The site on this target, a DDE-type integrase/transposase/recombinase from Actinomyces, posed a problem of covering greasy surface. Its strands offered aliphatic side chains and a tyrosine, and an adjoining loop carried a tryptophan. A binder had to shield these from water while accommodating nearby threonines and arginines.

Target sequence: ERPDLLRRDFTADEPGKKLCGDITYVRTWTGFVYLATVLDCCTKKVVGYAMADHIHTSLVCQAIDMAVKRCPIKKGVTIFHSDRGSQYTSQKFLDHLNSYGIRPSAGRTGA

Starting minibinder: MEEVLYQIVKDNLSDIGLSEKQKKAIASVLAKVGEVEGMTLEDVKKEVLKKAGPSDKSSRKKILRGLDKLSKLFSDIANQ

Structure prediction before any mutation:
């Protein structure tokens, strides 16, 4: 079970301490794409993203890979927060976060 | 949404020499495509050129080349 480590606090005093993830379905002139994003709660900047024609576990993993390259991850400290969607609860994704030392966090639906 | 689109534009069009104003204009129109059904690439080109403001012929060509590059990116994703 993934606890809500943020408890509705989406702020941070240092870059790379709290990251938030989301997946959005985006219209383009060639059709729709799924867009996974990772936001740094301190800077409010998007630090990772990935796009695909369908939702799969590698989509969110790719967004995390980009974020790790673009912000200062601290093993055992950095939190990644998301809703409880199936992509964020899969063992493959959780193993991926753990490989970087990132702590998973999940809120209630609609938070 | 516009912030992630701006980051996508910066990452994927970094080699074209667009100004920050031009990149923001592109991102703004991409966000509009998400809100308005039926916009074509030609519609997008017209809107970006309008939003970027007065520009010389070289800047116009860079914007159009950038949009063609984004079009290929989105098309390649849709055909995965």
């Amino acid at each position: 079970e993934r606890p809500d480590l943020l408890r509705r606090d989406f702020t941070a005093d240092e870059p790379g301490k709290k990251l938030c993830g989301d997946i959005t379905y985006v219209r383009t002139w060639t059709g729709f794409v799924y867009l996974a994003t990772v936001l740094d709660c301190c800077t409010k900047k998007v630090v990772g993203y990935a796009m695909a024609d369908h939702i799969h576990t590698s989509l969110v993993c790719q967004a995390i890979d980009m974020a790790v390259k673009r912000c200062p991850i601290k093993k055992g400290v950095t939190i990644f927060h998301s809703d409880r969607g199936s992509q964020y609860t899969s063992q493959k994704f959780l193993d991926h976060l753990n490989s970087y030392g990132i702590r998973p966090s999940a809120g209630r639906t609609g938070a | 949404m516009e912030e992630v689109l701006y980051q996508i534009v910066k990452d994927n069009l970094s080699d074209i020499g667009l100004s920050e104003k031009q990149k923001k204009a592109i991102a703004s129109v991409l966000a509009k495509v998400g809100e308005v059904e039926g916009m074509t690439l030609e519609d997008v080109k017209k809107e970006v050129l309008k939003k970027a403001g007065p520009s010389d012929k070289s800047s116009r060509k860079k914007i159009l080349r950038g949009l063609d590059k984004l079009s290929k990116l989105f098309s390649d994703i849709a055909n995965q």

All structures and binding effects described here came from computational prediction, not laboratory measurement.

The starting design, the first lead, laid helix 1 across the target's strands, while helices 2, 3 and 4 gathered around the target's Trp29. Every change below was made in the binder.

## Variant 1

Glu35 to Lys, Met39 to Asn and Ile77 to Leu together impaired predicted binding. In helix 4, Ile77 had rested on the target's Val33, Met51 and Ala52; leucine, branching differently, missed Ala52. The other two positions had been peripheral, but binder Gly34 also lost its backbone hydrogen bond to target Arg27, so the cause was uncertain.

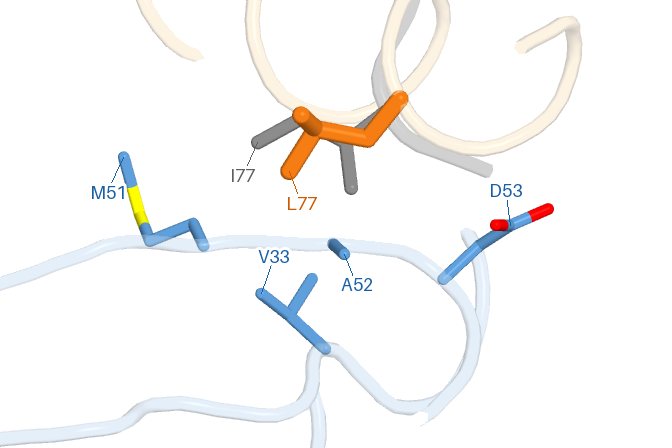
Ile77 to Leu near target Val33, Met51 and Ala52, with the old side chain gray, the new one orange and target residues blue. Only one of the repeated predictions is pictured each time, with dashes for its possible hydrogen bonds; the text follows the consensus of the predictions, so the two can differ.

## Variant 2

Against the current lead, the variant combining Leu70 to Ala and Phe74 to Gln ranked far lower for predicted binding. Alanine scarcely reached the target's Trp29, which leucine had covered. Glutamine kept phenylalanine's contacts with target Thr28 and Trp29 but was polar. Both helix 4 changes plausibly weakened the tryptophan's hydrophobic enclosure.

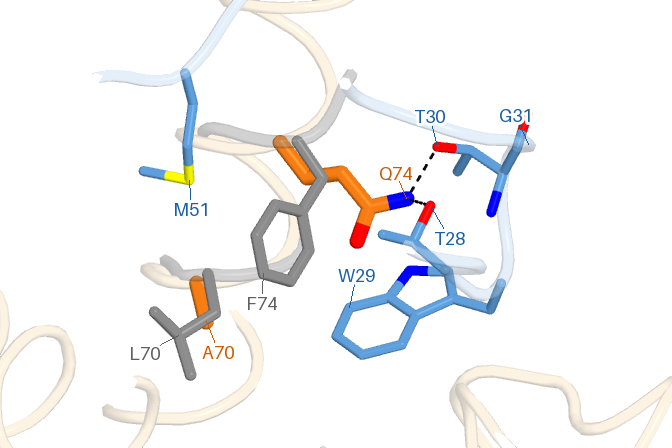
Phe74 to Gln and Leu70 to Ala near target Thr28 and Trp29.

## Variant 3

With Val4 to Tyr and Leu41 to Phe, the design underperformed the current lead in the model. Val4, in helix 1, had nestled against the target's Leu35, Thr37 and Val46. Tyrosine lost Leu35, as did binder Met1, suggesting that the ring fitted poorly. In helix 3, Phe41 still met target Trp29.

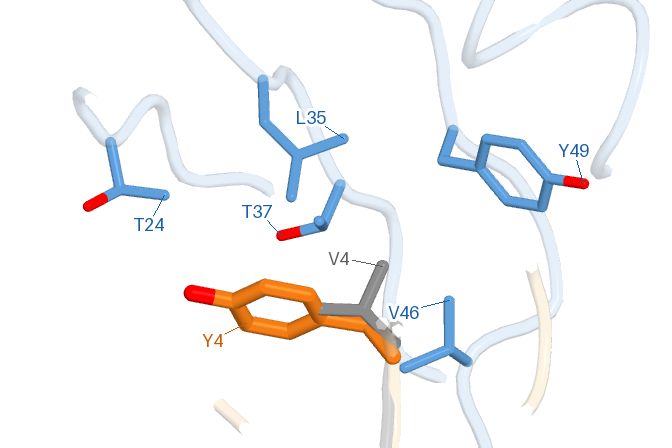
Val4 to Tyr near target Leu35, Thr37 and Val46.

## Variant 4

Introducing Leu41 to Ile and Ser75 to Val had little effect on predicted binding. Isoleucine preserved the contact with target Trp29, consistent with its similar size and greasiness. Val75, in helix 4, leaned more firmly on target Thr30 than serine had, without net benefit. The starting design remained the lead.

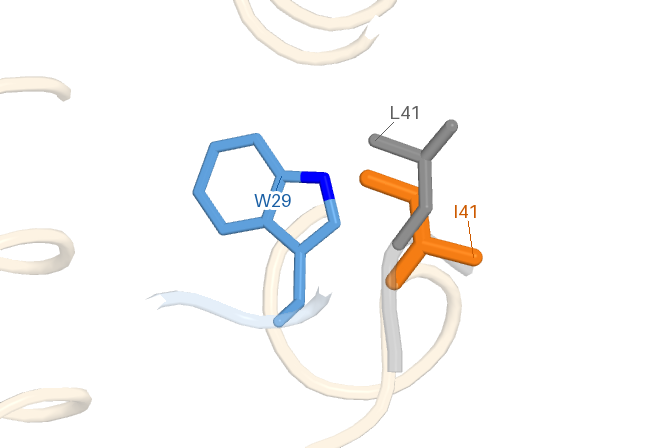
Leu41 to Ile beside target Trp29.

## Variant 5

The variant carrying Gln7 to His and Glu37 to Ile ranked below the current lead for computed binding. Histidine lay against the target's Tyr49, as glutamine had, and loop position 37 only grazed target Arg27 either way. The contacts did not explain the decline.

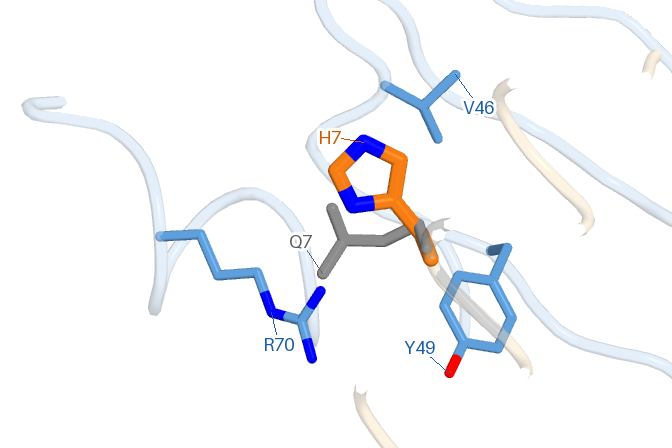
Gln7 to His near target Val46, Tyr49 and Arg70.

## Variant 6

Ile8 to Val, Glu35 to Arg and Leu67 to Lys fell far short of the current lead in the prediction. No reliable pose emerged, so new contacts could not be read. Shortening Ile8 may have loosened helix 1 from the target's Tyr49 and Met51, while Lys67 may have brought an unwelcome charge near target Trp29.

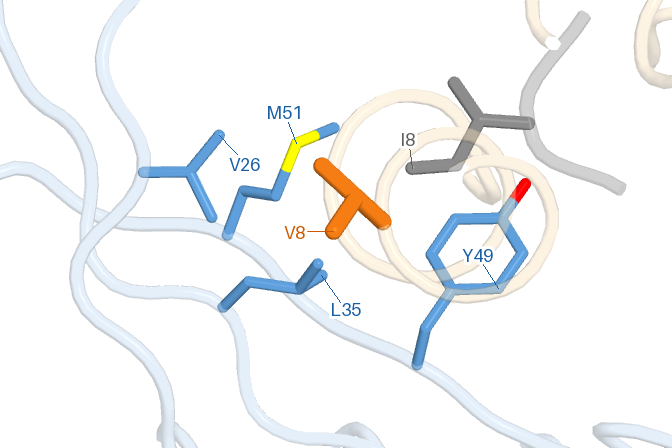
Ile8 to Val near target Tyr49 and Met51, with the variant laid onto the earlier design's pose.

## Variant 7

Together, Gly34 to Gln, Val44 to Ala and Phe74 to Gln weakened predicted binding. Gln34, in helix 2, kept the backbone bond to target Arg27 and reached target Val26. Ala44 still touched the target's Trp29, and Gln74 gained a hydrogen bond to it. These additions perhaps could not repay the hydrophobic bulk removed around the ring.

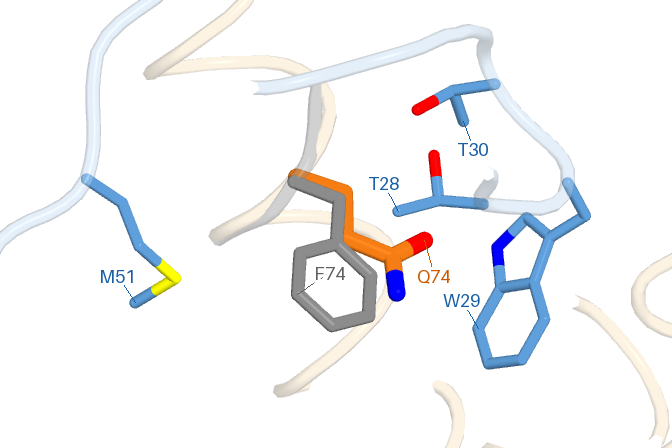
Phe74 to Gln near target Thr28, Trp29 and Thr30.

## Variant 8

Compared with the current lead, the variant pairing Ser71 to Phe with Leu73 to Met ranked lower for modelled binding. Ser71, in helix 4, had hydrogen-bonded to the target's Trp29. Phenylalanine touched the ring but lacked the hydroxyl, a possible cost. Position 73 remained at the fringe of target Met51.

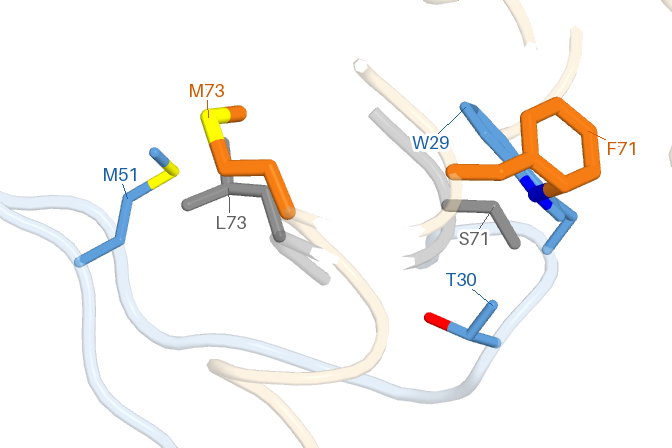
Ser71 to Phe and Leu73 to Met near target Trp29, Thr30 and Met51.

## Variant 9

With Asn12 to His and Leu30 to Met, the design outperformed the current lead in the prediction. His12, in helix 1, only brushed target Tyr49, as asparagine had. Met30, in helix 2, retained leucine's contact with target Trp29. Flexible, sulfur-bearing methionine often suits aromatic rings, but the contacts showed no clear reason for the gain. Both changes were carried forward.

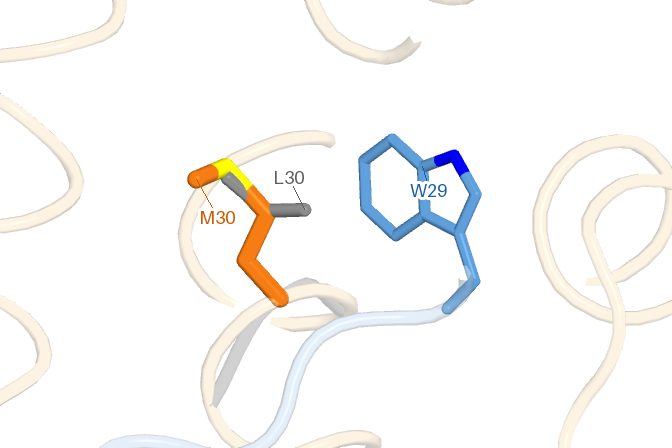
Leu30 to Met beside target Trp29.

## Variant 10

Met1 to Gln, Gln7 to Ala and Phe74 to Leu left predicted binding about the same. Gln1 kept only Val26 of methionine's three target partners, and Ala7 largely withdrew from target Tyr49. Leu74 held the target's Thr28 and Trp29 and added contact with its Thr30, including a backbone hydrogen bond. Position 74 thus seemed able to accept a nonaromatic hydrophobe, although gains and losses may have cancelled. The lead stood.

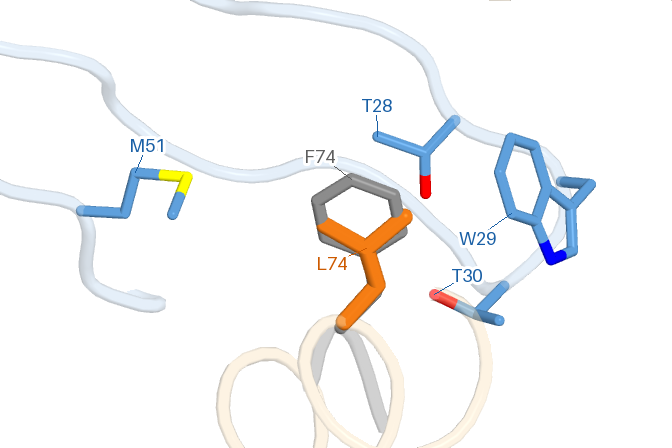
Phe74 to Leu near target Thr28, Trp29 and Thr30.

## Variant 11

The variant with Val4 to Ala, Leu70 to Phe and Ser75 to Ala ranked far below the current lead for computed binding. Ala4 retained target Val46 but released the target's Leu35, Thr37 and Tyr49. Phe70 made no stable target contact, and binder Ser71 lost its hydrogen bond to target Trp29. Position 75 stayed marginal, so the damage probably arose at the other two.

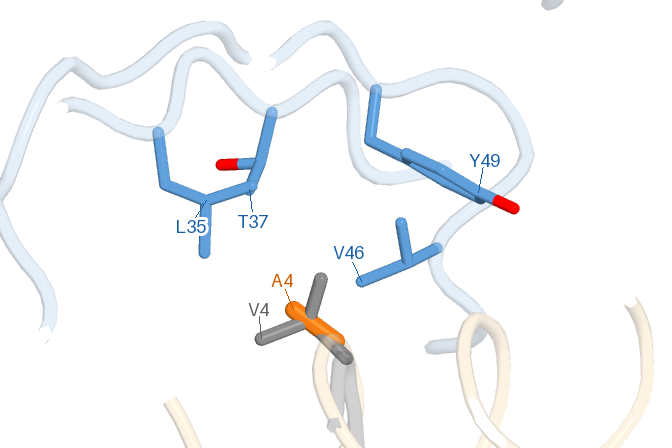
Val4 to Ala near target Leu35, Thr37, Val46 and Tyr49.

## Variant 12

His12 to Val, Val44 to Ile and Leu67 to Met greatly underperformed the current lead in the model. Val12 lost histidine's faint contact with target Tyr49. Ile44 stayed on the target's Trp29 and Met67 closed in on it, but binder Phe74 left the ring, possibly crowded out.

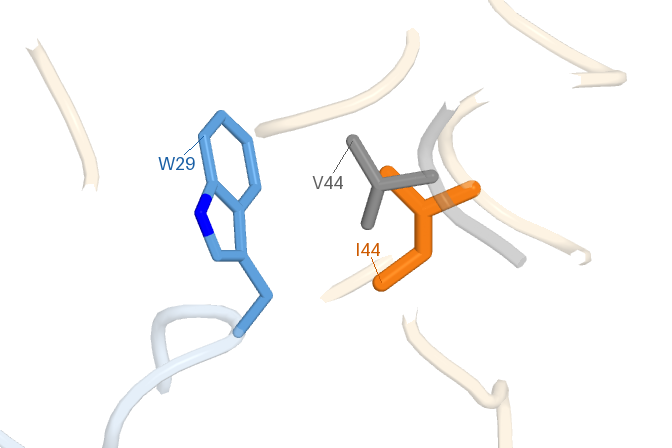
Val44 to Ile beside target Trp29.

## Variant 13

Introducing Leu5 to Phe, Leu49 to Ile and Ala78 to Ile improved predicted binding. In helix 1, Phe5 reached target Val26, where leucine had made no lasting contact. In helix 4, Ala78 had merely skimmed target Asp53, whereas isoleucine settled on the target's Thr30, Gly31 and Val33. Ile49, in helix 3, stayed off the interface. Added hydrophobic coverage was the likely benefit, though no change was tested alone. All three entered the lead.

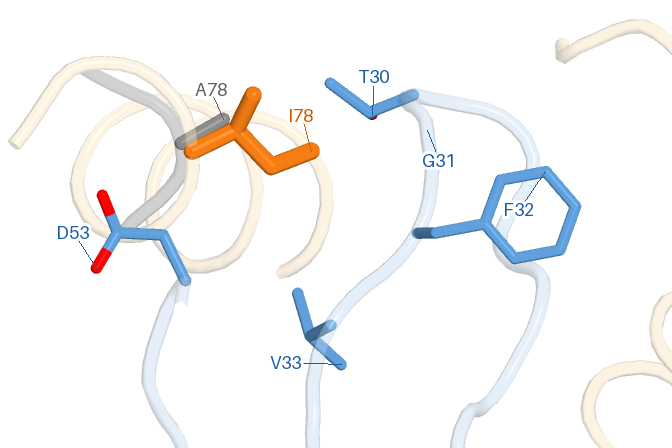
Ala78 to Ile near target Thr30, Gly31, Val33 and Asp53.

## Variant 14

Against the current lead, the variant combining Val33 to Ser, Val36 to Thr and Leu67 to Lys ranked far lower for predicted binding. The binder's Val33, in helix 2, had covered the target's Arg27, Thr28 and Trp29. Serine barely reached this loop region, and binder Gly34 lost its backbone bond. Thr36 drifted from target Arg27, while Lys67 still touched target Trp29. Added polarity probably loosened the enclosure.

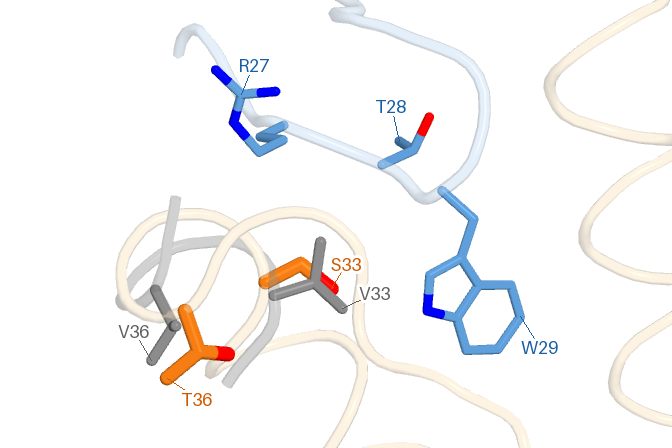
Val33 to Ser and Val36 to Thr near target Arg27, Thr28 and Trp29.

## Variant 15

With Leu70 to Phe, Leu73 to Glu and Ile78 to Val, the design fell far behind the current lead in the prediction. Phe70 did contact target Trp29 this time. However, charged Glu73 abandoned target Met51, which leucine had come to cover, and the shorter Val78 kept only target Gly31. Helix 4 apparently lost hydrophobic support.

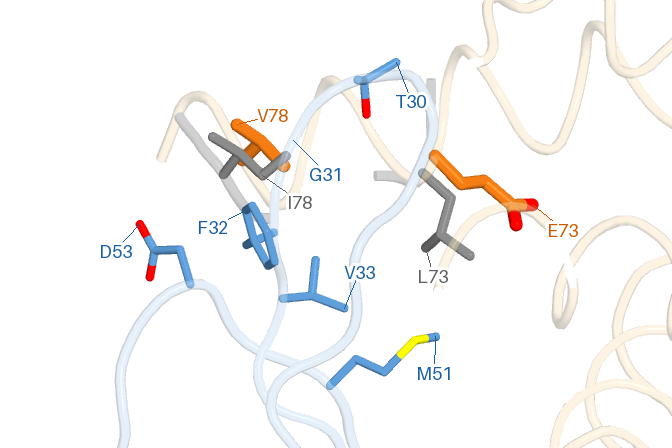
Ile78 to Val and Leu73 to Glu near target Gly31, Val33 and Met51.

## Variant 16

Met1 to Tyr and Leu41 to Met sharply impaired predicted binding. At the binder's N-terminus, tyrosine exchanged contact with target Val26 for packing and a hydrogen bond with target Thr24. Met41 stayed on target Trp29, while binder Leu73 slipped off target Met51. These modest shifts did not readily explain so large a drop.

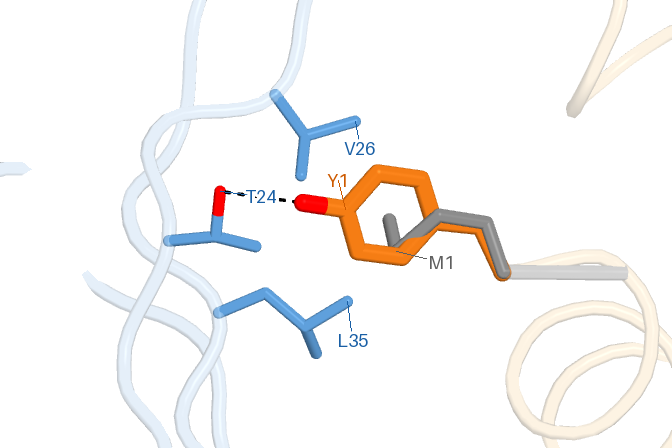
Met1 to Tyr near target Thr24, Val26 and Leu35.

## The resulting design

Variant 13 was the best overall, with a confidently modelled interface and better predicted binding than the start. It carried Leu5 to Phe, Asn12 to His, Leu30 to Met, Leu49 to Ile and Ala78 to Ile.

Final sequence: MEEVFYQIVKDHLSDIGLSEKQKKAIASVMAKVGEVEGMTLEDVKKEVIKKAGPSDKSSRKKILRGLDKLSKLFSDIINQ

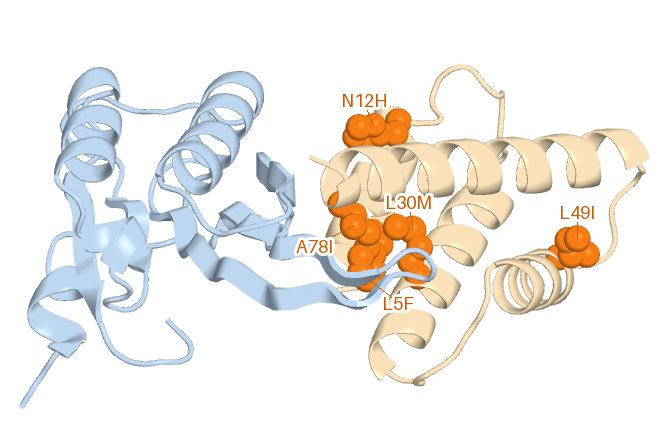
The final complex, with the target pale blue, the binder pale orange and side chains differing from the start as orange spheres.

The predictions favored a snug hydrophobic enclosure for the target's Trp29, built from binder Met30, Val33, Leu41, Val44, Leu67, Leu70 and Phe74, with small, polar Ser71 supplying a hydrogen bond. Isoleucine at 41 and leucine at 74 appeared tolerable.

Along the target's strands, they favored compact Val4 and the larger hydrophobes Phe5 and Ile8 in helix 1, with Leu73, Ile77 and Ile78 in helix 4. Binder Asp11, never varied, hydrogen-bonded to target Tyr49 and formed a salt bridge with target Arg70, while binder Gly34 bonded to target Arg27 through the backbone.

Because changes always came in groups, the warnings remained inferences. The predictions disfavored designs with polar or charged replacements at binder positions 33, 67, 73 and 74, or with much smaller or bulkier side chains at 4 and 70.